The target is a DUF6966 domain-containing protein from Streptosporangiales: MAAPSEEDRVRRVLHALIELLERAGEPHASYAEGLRRLDSQVEEAHDRDSPELLQYAIRHILSLNGGMGSFRDVVLMNAQGVLPEQDEFYELRGQLFEAARDELR

The starting binder is an antibody Fv: VH: EVQLVESGGGLVQPGGSLRLSCAASGFSVSDSVMNWVRQAPGKGLEWVGEIRDVLNVVTTHYAESVKGRFTISRDDSKNSLYLQMNSLKTEDTAVYYCARWNSNKDFDPDDEENINPWGQGTTVTVSS VL: DIVMTQTPLSLSVTPGQPASISCKSSQSVVYNGYDTYLNWVLQKPGQSPQRLIYEASYRASGVPDRFSGSGSGTDFTLKISRVEAEDVGVYYCMQNYSAPTFGQGTKLEIK

Folding the sequences together gives this model.
Amino acid sequence: MAAPSEEDRVRRVLHALIELLERAGEPHASYAEGLRRLDSQVEEAHDRDSPELLQYAIRHILSLNGGMGSFRDVVLMNAQGVLPEQDEFYELRGQLFEAARDELR
Amino acid sequence: EVQLVESGGGLVQPGGSLRLSCAASGFSVSDSVMNWVRQAPGKGLEWVGEIRDVLNVVTTHYAESVKGRFTISRDDSKNSLYLQMNSLKTEDTAVYYCARWNSNKDFDPDDEENINPWGQGTTVTVSS
Amino acid sequence: DIVMTQTPLSLSVTPGQPASISCKSSQSVVYNGYDTYLNWVLQKPGQSPQRLIYEASYRASGVPDRFSGSGSGTDFTLKISRVEAEDVGVYYCMQNYSAPTFGQGTKLEIK
Repeated sequence: MAAPSEEDRVRRVLHALIELLERAGEPHASYAEGLRRLDSQVEEAHDRDSPELLQYAIRHILSLNGGMGSFRDVVLMNAQGVLPEQDEFYELRGQLFEAARDELR
Repeated sequence: EVQLVESGGGLVQPGGSLRLSCAASGFSVSDSVMNWVRQAPGKGLEWVGEIRDVLNVVTTHYAESVKGRFTISRDDSKNSLYLQMNSLKTEDTAVYYCARWNSNKDFDPDDEENINPWGQGTTVTVSS
Repeated sequence: DIVMTQTPLSLSVTPGQPASISCKSSQSVVYNGYDTYLNWVLQKPGQSPQRLIYEASYRASGVPDRFSGSGSGTDFTLKISRVEAEDVGVYYCMQNYSAPTFGQGTKLEIK
């Protein structure tokens, strides 16, 4: 049974990103609400045991890795420069897309 | 099925104002990075500006040639994009296109995420 | 701004023959070593622009496989393996790594 670890990974990374963005403060905290909606979609798909809903939720997550101006290009910064959270954010965001790609397969 | 239609072009004097509209169908403008591009008579394509919505955080960016004079907005209830043009100059004379530019290697080229419509364009003439 | 330079600016091609257009950017349009923000756009006479290639090498929906894109970093090429009459128009490369900019355009005509 290889599937459970990948589903858990998407949600674990989403939760870590949400927590990090909330700690980073405004304006970055605003992204957390959008990620909570994505997490709820994944949770609903699991609760309903619905492969179709899961694929929809995963496609939603992958769309954040779109072209210029997407979530992929967000940098955590303020008037003093790049926030110390930026490196962790970059890593977690990459992990989210990797986990979502693996689940889409 | 995915379509963009511009309107609102016309003749205007220098210093005047004009508002262009772009009506979208087959996708949501609020979920997209939307662009305005213009083409002066006999010239190439020039980017004007963008509006994006990333996880409900809306931002806009503009070419230096129009910054401070042009404003991009949208109306989600009408699934429409707007370009407010103020302090118009003769060099703003062009055909104005709206366009969606998505590119995502994780989806097939035929996927809706990679469909990139351009409108038919609307003509703005700024002349004395 | 990233400057996009196309070569040649004009092509006259016998039907059935290949064509090649070069595009050079003033700085890299590759993000994190994977995403390449380079597009090719065709504007046929009297028509709106249409995207041919995204991510340097991916054909947009409905684009024939005689069109291919290649390159990386700052050097990119669009090739048409066998030019057809409907391929006439102006070809633009465009980067959307930063504030989008277009090349000058390459006009393709049939000999």

The site is a glycine-rich target loop around M68, plus the neighboring helices. Heavy CDR-H2 sets V54, L55 and V57 against a largely hydrophobic patch around target Y31, heavy CDR-H3 reaches R59, L62 and R101, and the light chain meets M68 and R72. Binder residues are labeled heavy or light, and the rest belong to the target. Numbering runs sequentially along each chain.

Nothing here is measured in a lab: structures and outcomes alike are computed predictions. Each step edits the best design so far, the parent, and its swaps carry forward only if it improves on that design.

Step 1 swaps heavy N to D at position 104 and light N to W at position 96. The heavy asparagine hydrogen-bonds to the L62 backbone and touches G66, while the light one rests on M68. Predicted binding is about the same as the parent's. Heavy D104 only grazes R59 and L62, while light W96 covers G66 and G67, so losses and gains may cancel.

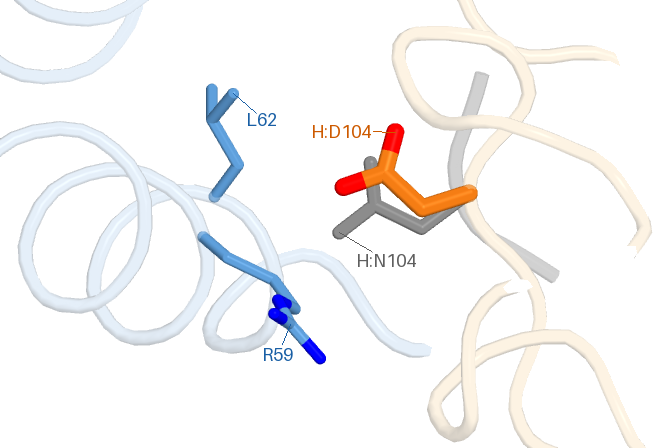
Heavy N to D at position 104 near R59 and L62, with the old binder overlaid on the new pose (old side chain gray, new orange, target blue). Dashes in these pictures mark polar contacts in a single prediction; the discussion ignores those that don't recur across predictions.

Step 2 swaps heavy R to Y at position 52, heavy F to E at position 107 and light S to F at position 98. The originals respectively touch G69, lean on R59 and L62, and brush M68. This variant is expected to bind far more weakly than the parent. It has no reliable pose, so contacts cannot say which swap is responsible.

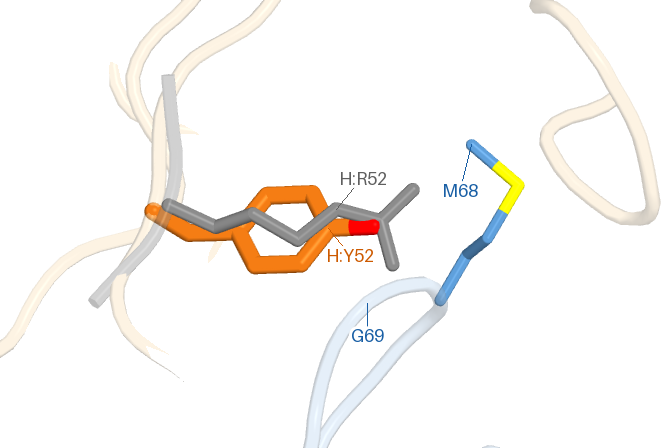
Heavy R to Y at position 52, overlaid on the parent's pose near M68 and G69.

Step 3 swaps only heavy R to K at position 52, where the arginine lies against G69. With lysine there, modelled binding appears unaffected. It touches G69 and S70, plausibly because one long, positive side chain can stand in for another.

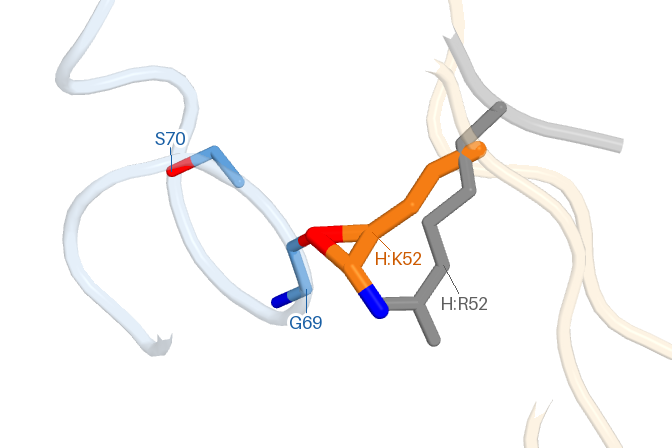
Heavy R to K at position 52, beside G69 and S70.

Step 4 swaps heavy L to G at position 55 and light N to L at position 96. The old leucine nestles among Y31, G34, L35, L64 and F71, and the asparagine meets M68. The predicted result is a loss, with no dependable pose. Emptying a hydrophobic pocket is the likely cost, though neither swap is tested alone.

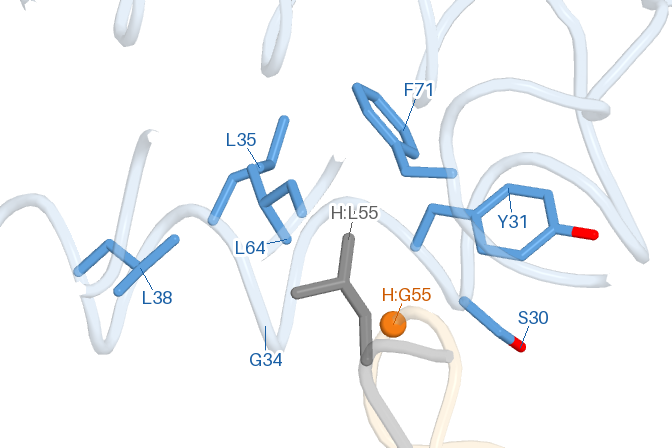
Heavy L to G at position 55, amid Y31, G34, L35, L64 and F71.

Step 5 swaps heavy F to R at position 107, light D to Y at position 35 and light S to L at position 98. The phenylalanine contacts R59 and L62, the aspartate salt-bridges R72, and the serine skims M68. The computed consequence is weaker binding. The pose is uncertain, but adding positive charge and removing negative charge may suit this arginine-rich surface poorly.

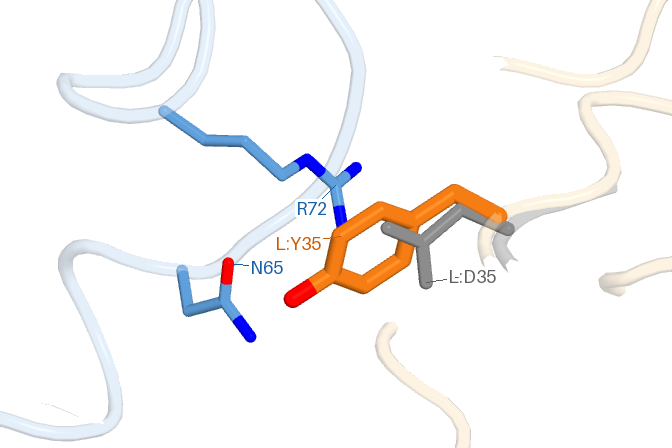
Light D to Y at position 35, overlaid on the parent's pose near N65 and R72.

Step 6 swaps heavy N to G at position 56, where the asparagine only grazes R37. The prediction is tighter binding, and this variant becomes the parent. Glycine hardly reaches R37 either, but contacts shift elsewhere: heavy R52 hydrogen-bonds to the M68 backbone and heavy H61 meets M68, while heavy S103 and N104 let go of G67 and G66. Glycine's backbone freedom may let CDR-H2 settle more comfortably.

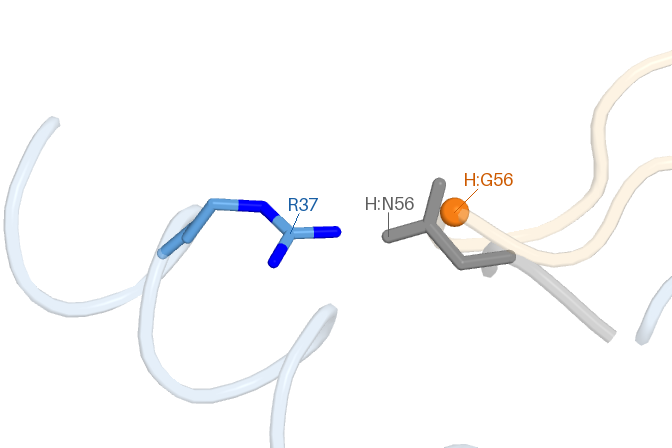
Heavy N to G at position 56, near R37.

Step 7 swaps heavy D to I at position 106 and light Y to I at position 97. The aspartate sits against L62 and R101, and the tyrosine brushes M68. This variant is expected to bind far more weakly than the parent, and no trustworthy pose emerges. A branched, nonpolar side chain may fit badly beside R101, though the light swap could contribute.

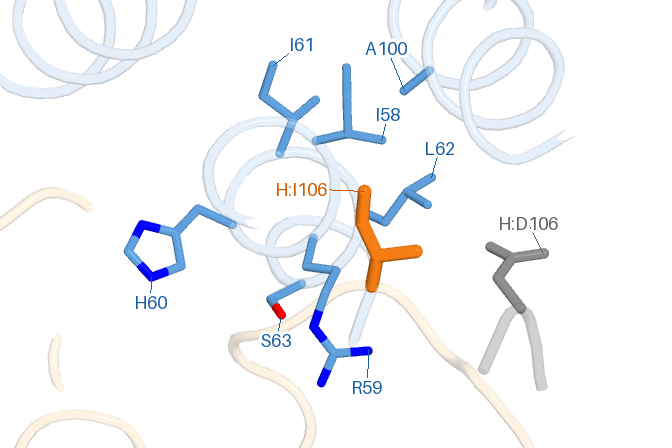
Heavy D to I at position 106, overlaid on the parent's pose near R59, L62 and S63.

Step 8 swaps heavy D to F at position 106, again beside L62 and R101, and light D to Y at position 35, which in this parent hydrogen-bonds to N65. With both present, modelled binding appears diminished. Heavy F106 finds no lasting contact, and light Y35 rests on N65 without the hydrogen bond. Either loss could explain the drop.

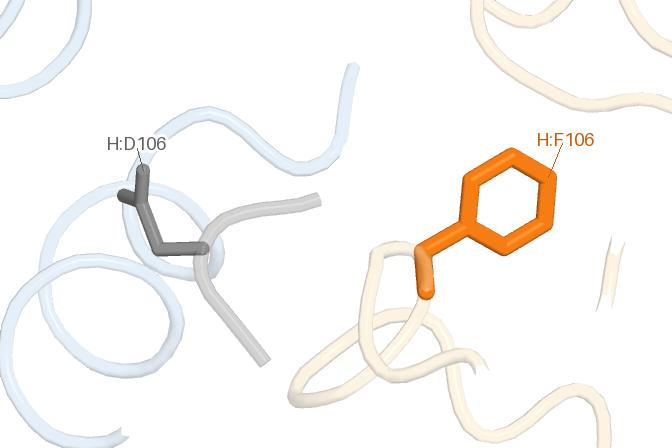
Heavy D to F at position 106, with the old binder overlaid on the new pose and no target residue close enough to draw.

Step 9 swaps light D to Y at position 35 and light Y to E at position 97, replacing the partner of N65 and a glancing contact with M68. The computed result is parity with the parent. Light Y35 again rests on N65, while light E97 holds R72 through a salt bridge and a backbone hydrogen bond. Either the new tyrosine costs little, which would implicate the heavy swap in step 8, or the bridge offsets it.

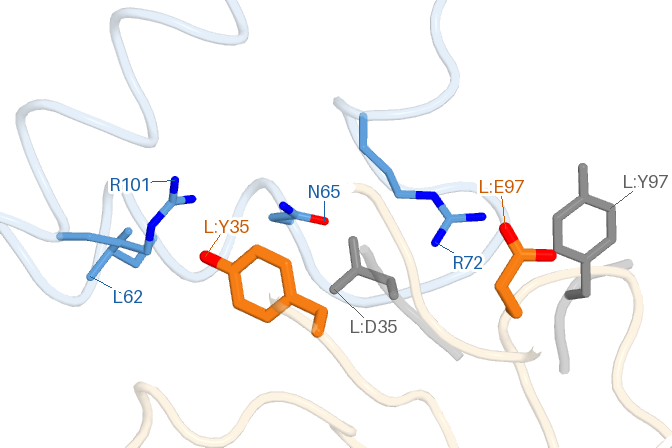
Light D to Y at position 35 and Y to E at position 97, with L62, N65, R72 and R101.

Step 10 swaps light Y to L at position 31 and light N to L at position 96. The tyrosine lies along R72 and hydrogen-bonds to its backbone, and the asparagine skims G67 and M68. The predicted effect is a loss. Light L31 still touches R72 but cannot make that bond, a plausible cost. However, light L96, which only grazes M68, also features in the weaker variant of step 4.

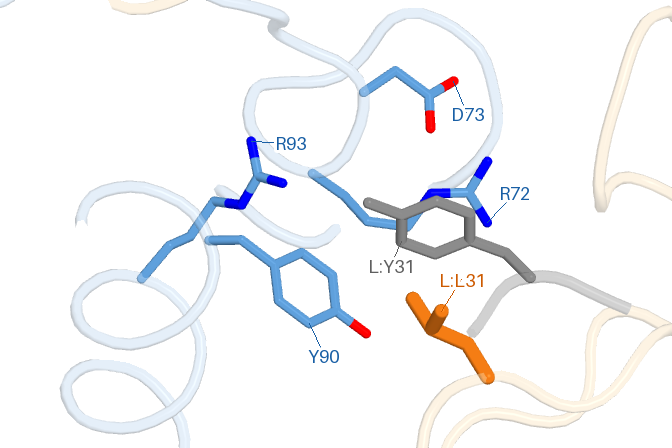
Light Y to L at position 31, near R72, D73, Y90 and R93.

Step 11 swaps heavy V to D at position 54, where valine contacts Y31, S70 and F71. Predicted binding is hard to tell from the parent's. The aspartate keeps only S70, but heavy L55 picks up L38, which may compensate.

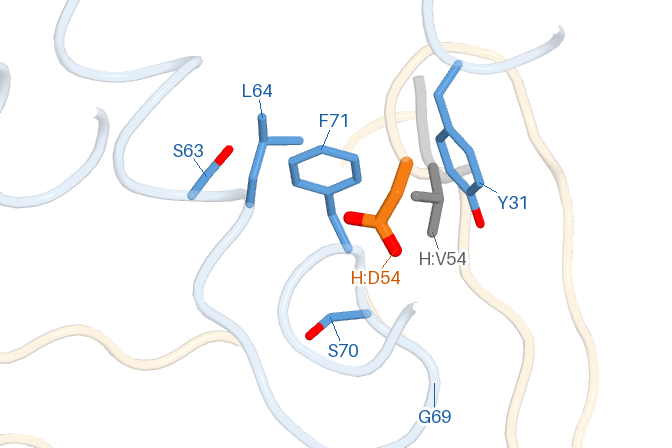
Heavy V to D at position 54, near Y31, S70 and F71.

Step 12 swaps heavy R to L at position 52, light Y to Q at position 37 and light Y to I at position 97. The arginine hydrogen-bonds to the G66 and M68 backbones, light Y37 contacts G67 and R72, and light Y97 brushes M68. Binding is expected to be on par with the parent. Heavy L52 lies against G69 and S70, while light Q37 and the backbone of light I97 hydrogen-bond to R72, perhaps replacing what is lost. Tolerance of light I97 here casts suspicion on heavy I106 in step 7.

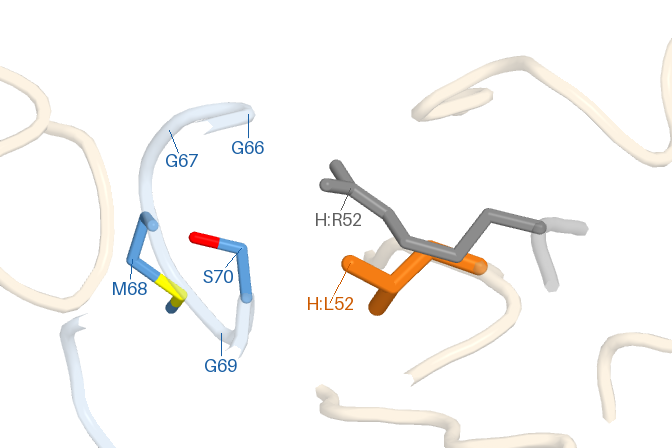
Heavy R to L at position 52, along the loop from G66 to S70.

Step 13 swaps heavy R to S at position 52, light Y to N at position 34 and light N to Y at position 96. The originals respectively bond to the target loop's backbone, lean on R101, and skim G67 and M68. With all three swaps, modelled binding appears unchanged. Heavy S52 hydrogen-bonds to the G69 backbone, and light Y96 covers G66 and G67 and pairs backbones with M68. That may balance light N34 scarcely reaching R101.

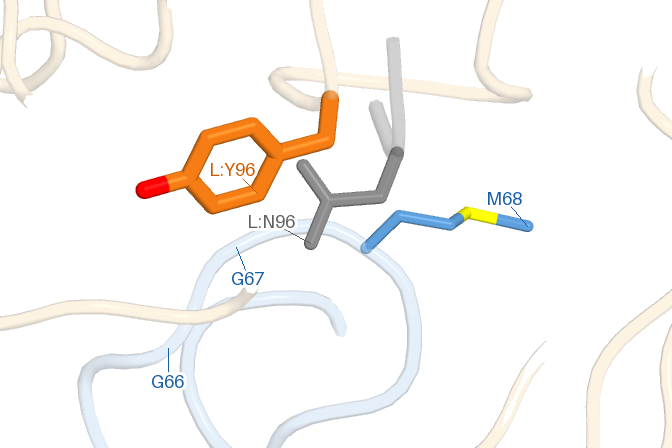
Light N to Y at position 96, beside G66, G67 and M68.

Step 14 swaps light N to D at position 96, which has only faint contact with G67 and M68. The prediction comes out level with the parent. The aspartate just brushes M68, so its charge seems to find no partner.

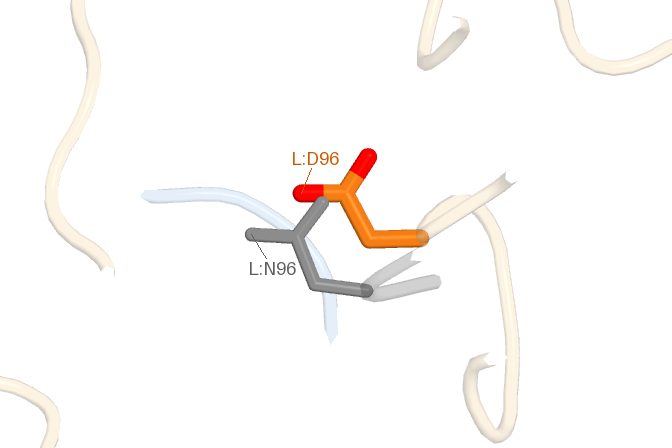
Light N to D at position 96, with no target residue close enough to draw.

Step 15 swaps heavy E to Y at position 113 and light D to E at position 35, which hydrogen-bond to S63 and N65 respectively. The computed effect on binding is negligible. Heavy Y113 gives up S63 and grazes R59, while light E35 keeps N65 and adds a salt bridge to R101, possibly an even trade.

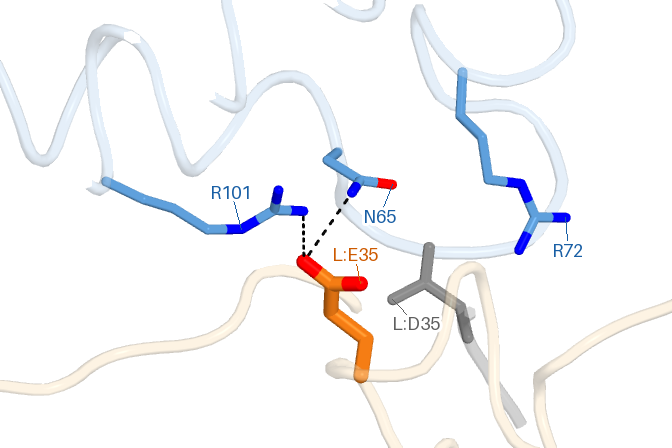
Light D to E at position 35, with N65, R72 and R101.

Step 16 swaps heavy D to Y at position 106 and light S to D at position 98. The old aspartate contacts L62 and R101, and the serine skims M68. Predicted binding is tighter, so both swaps join the parent. Heavy Y106 spreads across R59, L62 and L104, its backbone hydrogen-bonding to R59, and heavy N104 gains a bond to S63. Light D98 still only skims M68, making the tyrosine the likelier contributor, though it is not isolated. Its polar tip may suit this partly charged surface better than phenylalanine or isoleucine does.

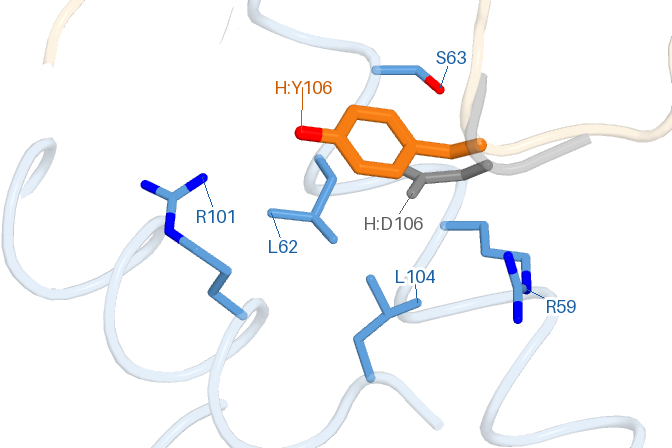
Heavy D to Y at position 106 near R59, L62, R101 and L104, with the old binder overlaid on the new pose.

Step 17 swaps heavy N to S at position 104, heavy E to D at position 113 and light Y to D at position 97. In this parent the asparagine bonds to S63, the glutamate has no stable contact, and the tyrosine's backbone bonds to R72. The variant is expected to bind more strongly, and all three swaps are kept. Both hydrogen bonds survive, heavy D113 stays unengaged, and light D97 adds a salt bridge to R72. That bridge is a tempting explanation, but the swaps come together, and a similar bridge in step 9 brings no net gain.

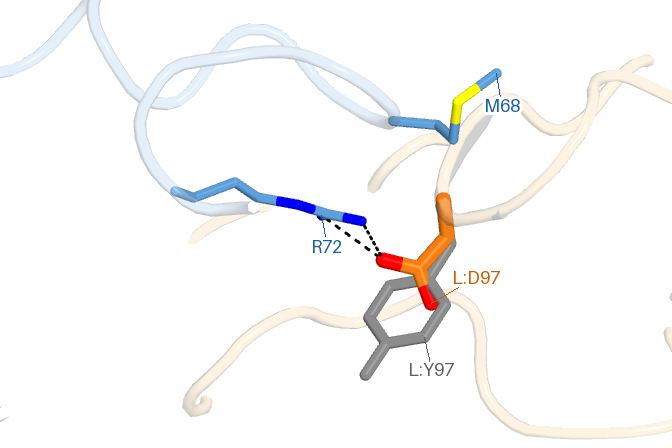
Light Y to D at position 97, near M68 and R72.

The best design overall combines steps 6, 16 and 17, carrying heavy G56, S104, Y106 and D113 with light D97 and D98. Its interface is confidently modelled, and its predicted binding is far better than the start's.

Its sequence is: VH: EVQLVESGGGLVQPGGSLRLSCAASGFSVSDSVMNWVRQAPGKGLEWVGEIRDVLGVVTTHYAESVKGRFTISRDDSKNSLYLQMNSLKTEDTAVYYCARWNSSKYFDPDDEDNINPWGQGTTVTVSS VL: DIVMTQTPLSLSVTPGQPASISCKSSQSVVYNGYDTYLNWVLQKPGQSPQRLIYEASYRASGVPDRFSGSGSGTDFTLKISRVEAEDVGVYYCMQNDDAPTFGQGTKLEIK

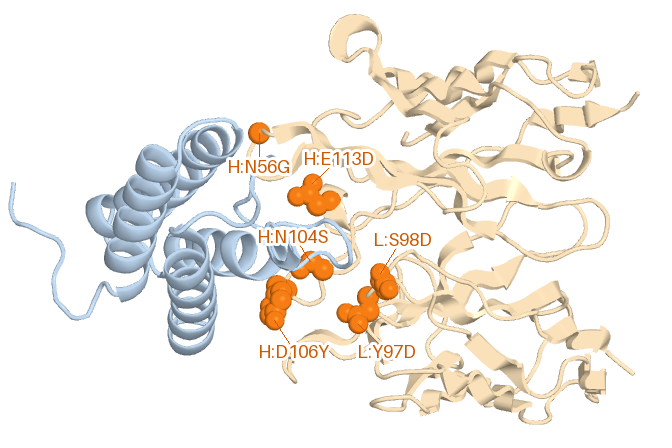
The final complex, with the target pale blue, the binder pale orange and side chains that differ from the start as orange spheres.

So what does this target want? In CDR-H2, the predictions favor a hydrophobic anchor, heavy L55, in the pocket lined by Y31, L35, L64 and F71. Next to it they favor glycine at heavy 56, the only gain traced to a single swap. In CDR-H3 they favor aromatics around R59, with heavy Y106 reaching L62 and L104 and heavy F107 reaching Y56 and H60, plus a small polar residue at heavy 104 to bond with S63.

On the light chain, the favored design sets tyrosines at 31, 34 and 37 against R72, R101 and the glycine-rich loop, and an aspartate at 97 opposite R72. Heavy framework residues W47 and H61 lie against M68. There is some latitude at heavy 52 and 54 and at light 96, where quite different side chains appear in variants that match their parent.

The predictions argue against stripping the side chain from heavy 55, putting a purely nonpolar residue at heavy 106 or a charged one at heavy 107, and using leucine at light 31 or 96. Bulky hydrophobic residues at light 98 likewise appear only in variants predicted to bind more weakly. Each of these cautions rests on swaps made in combination, so they mark risks rather than proven causes.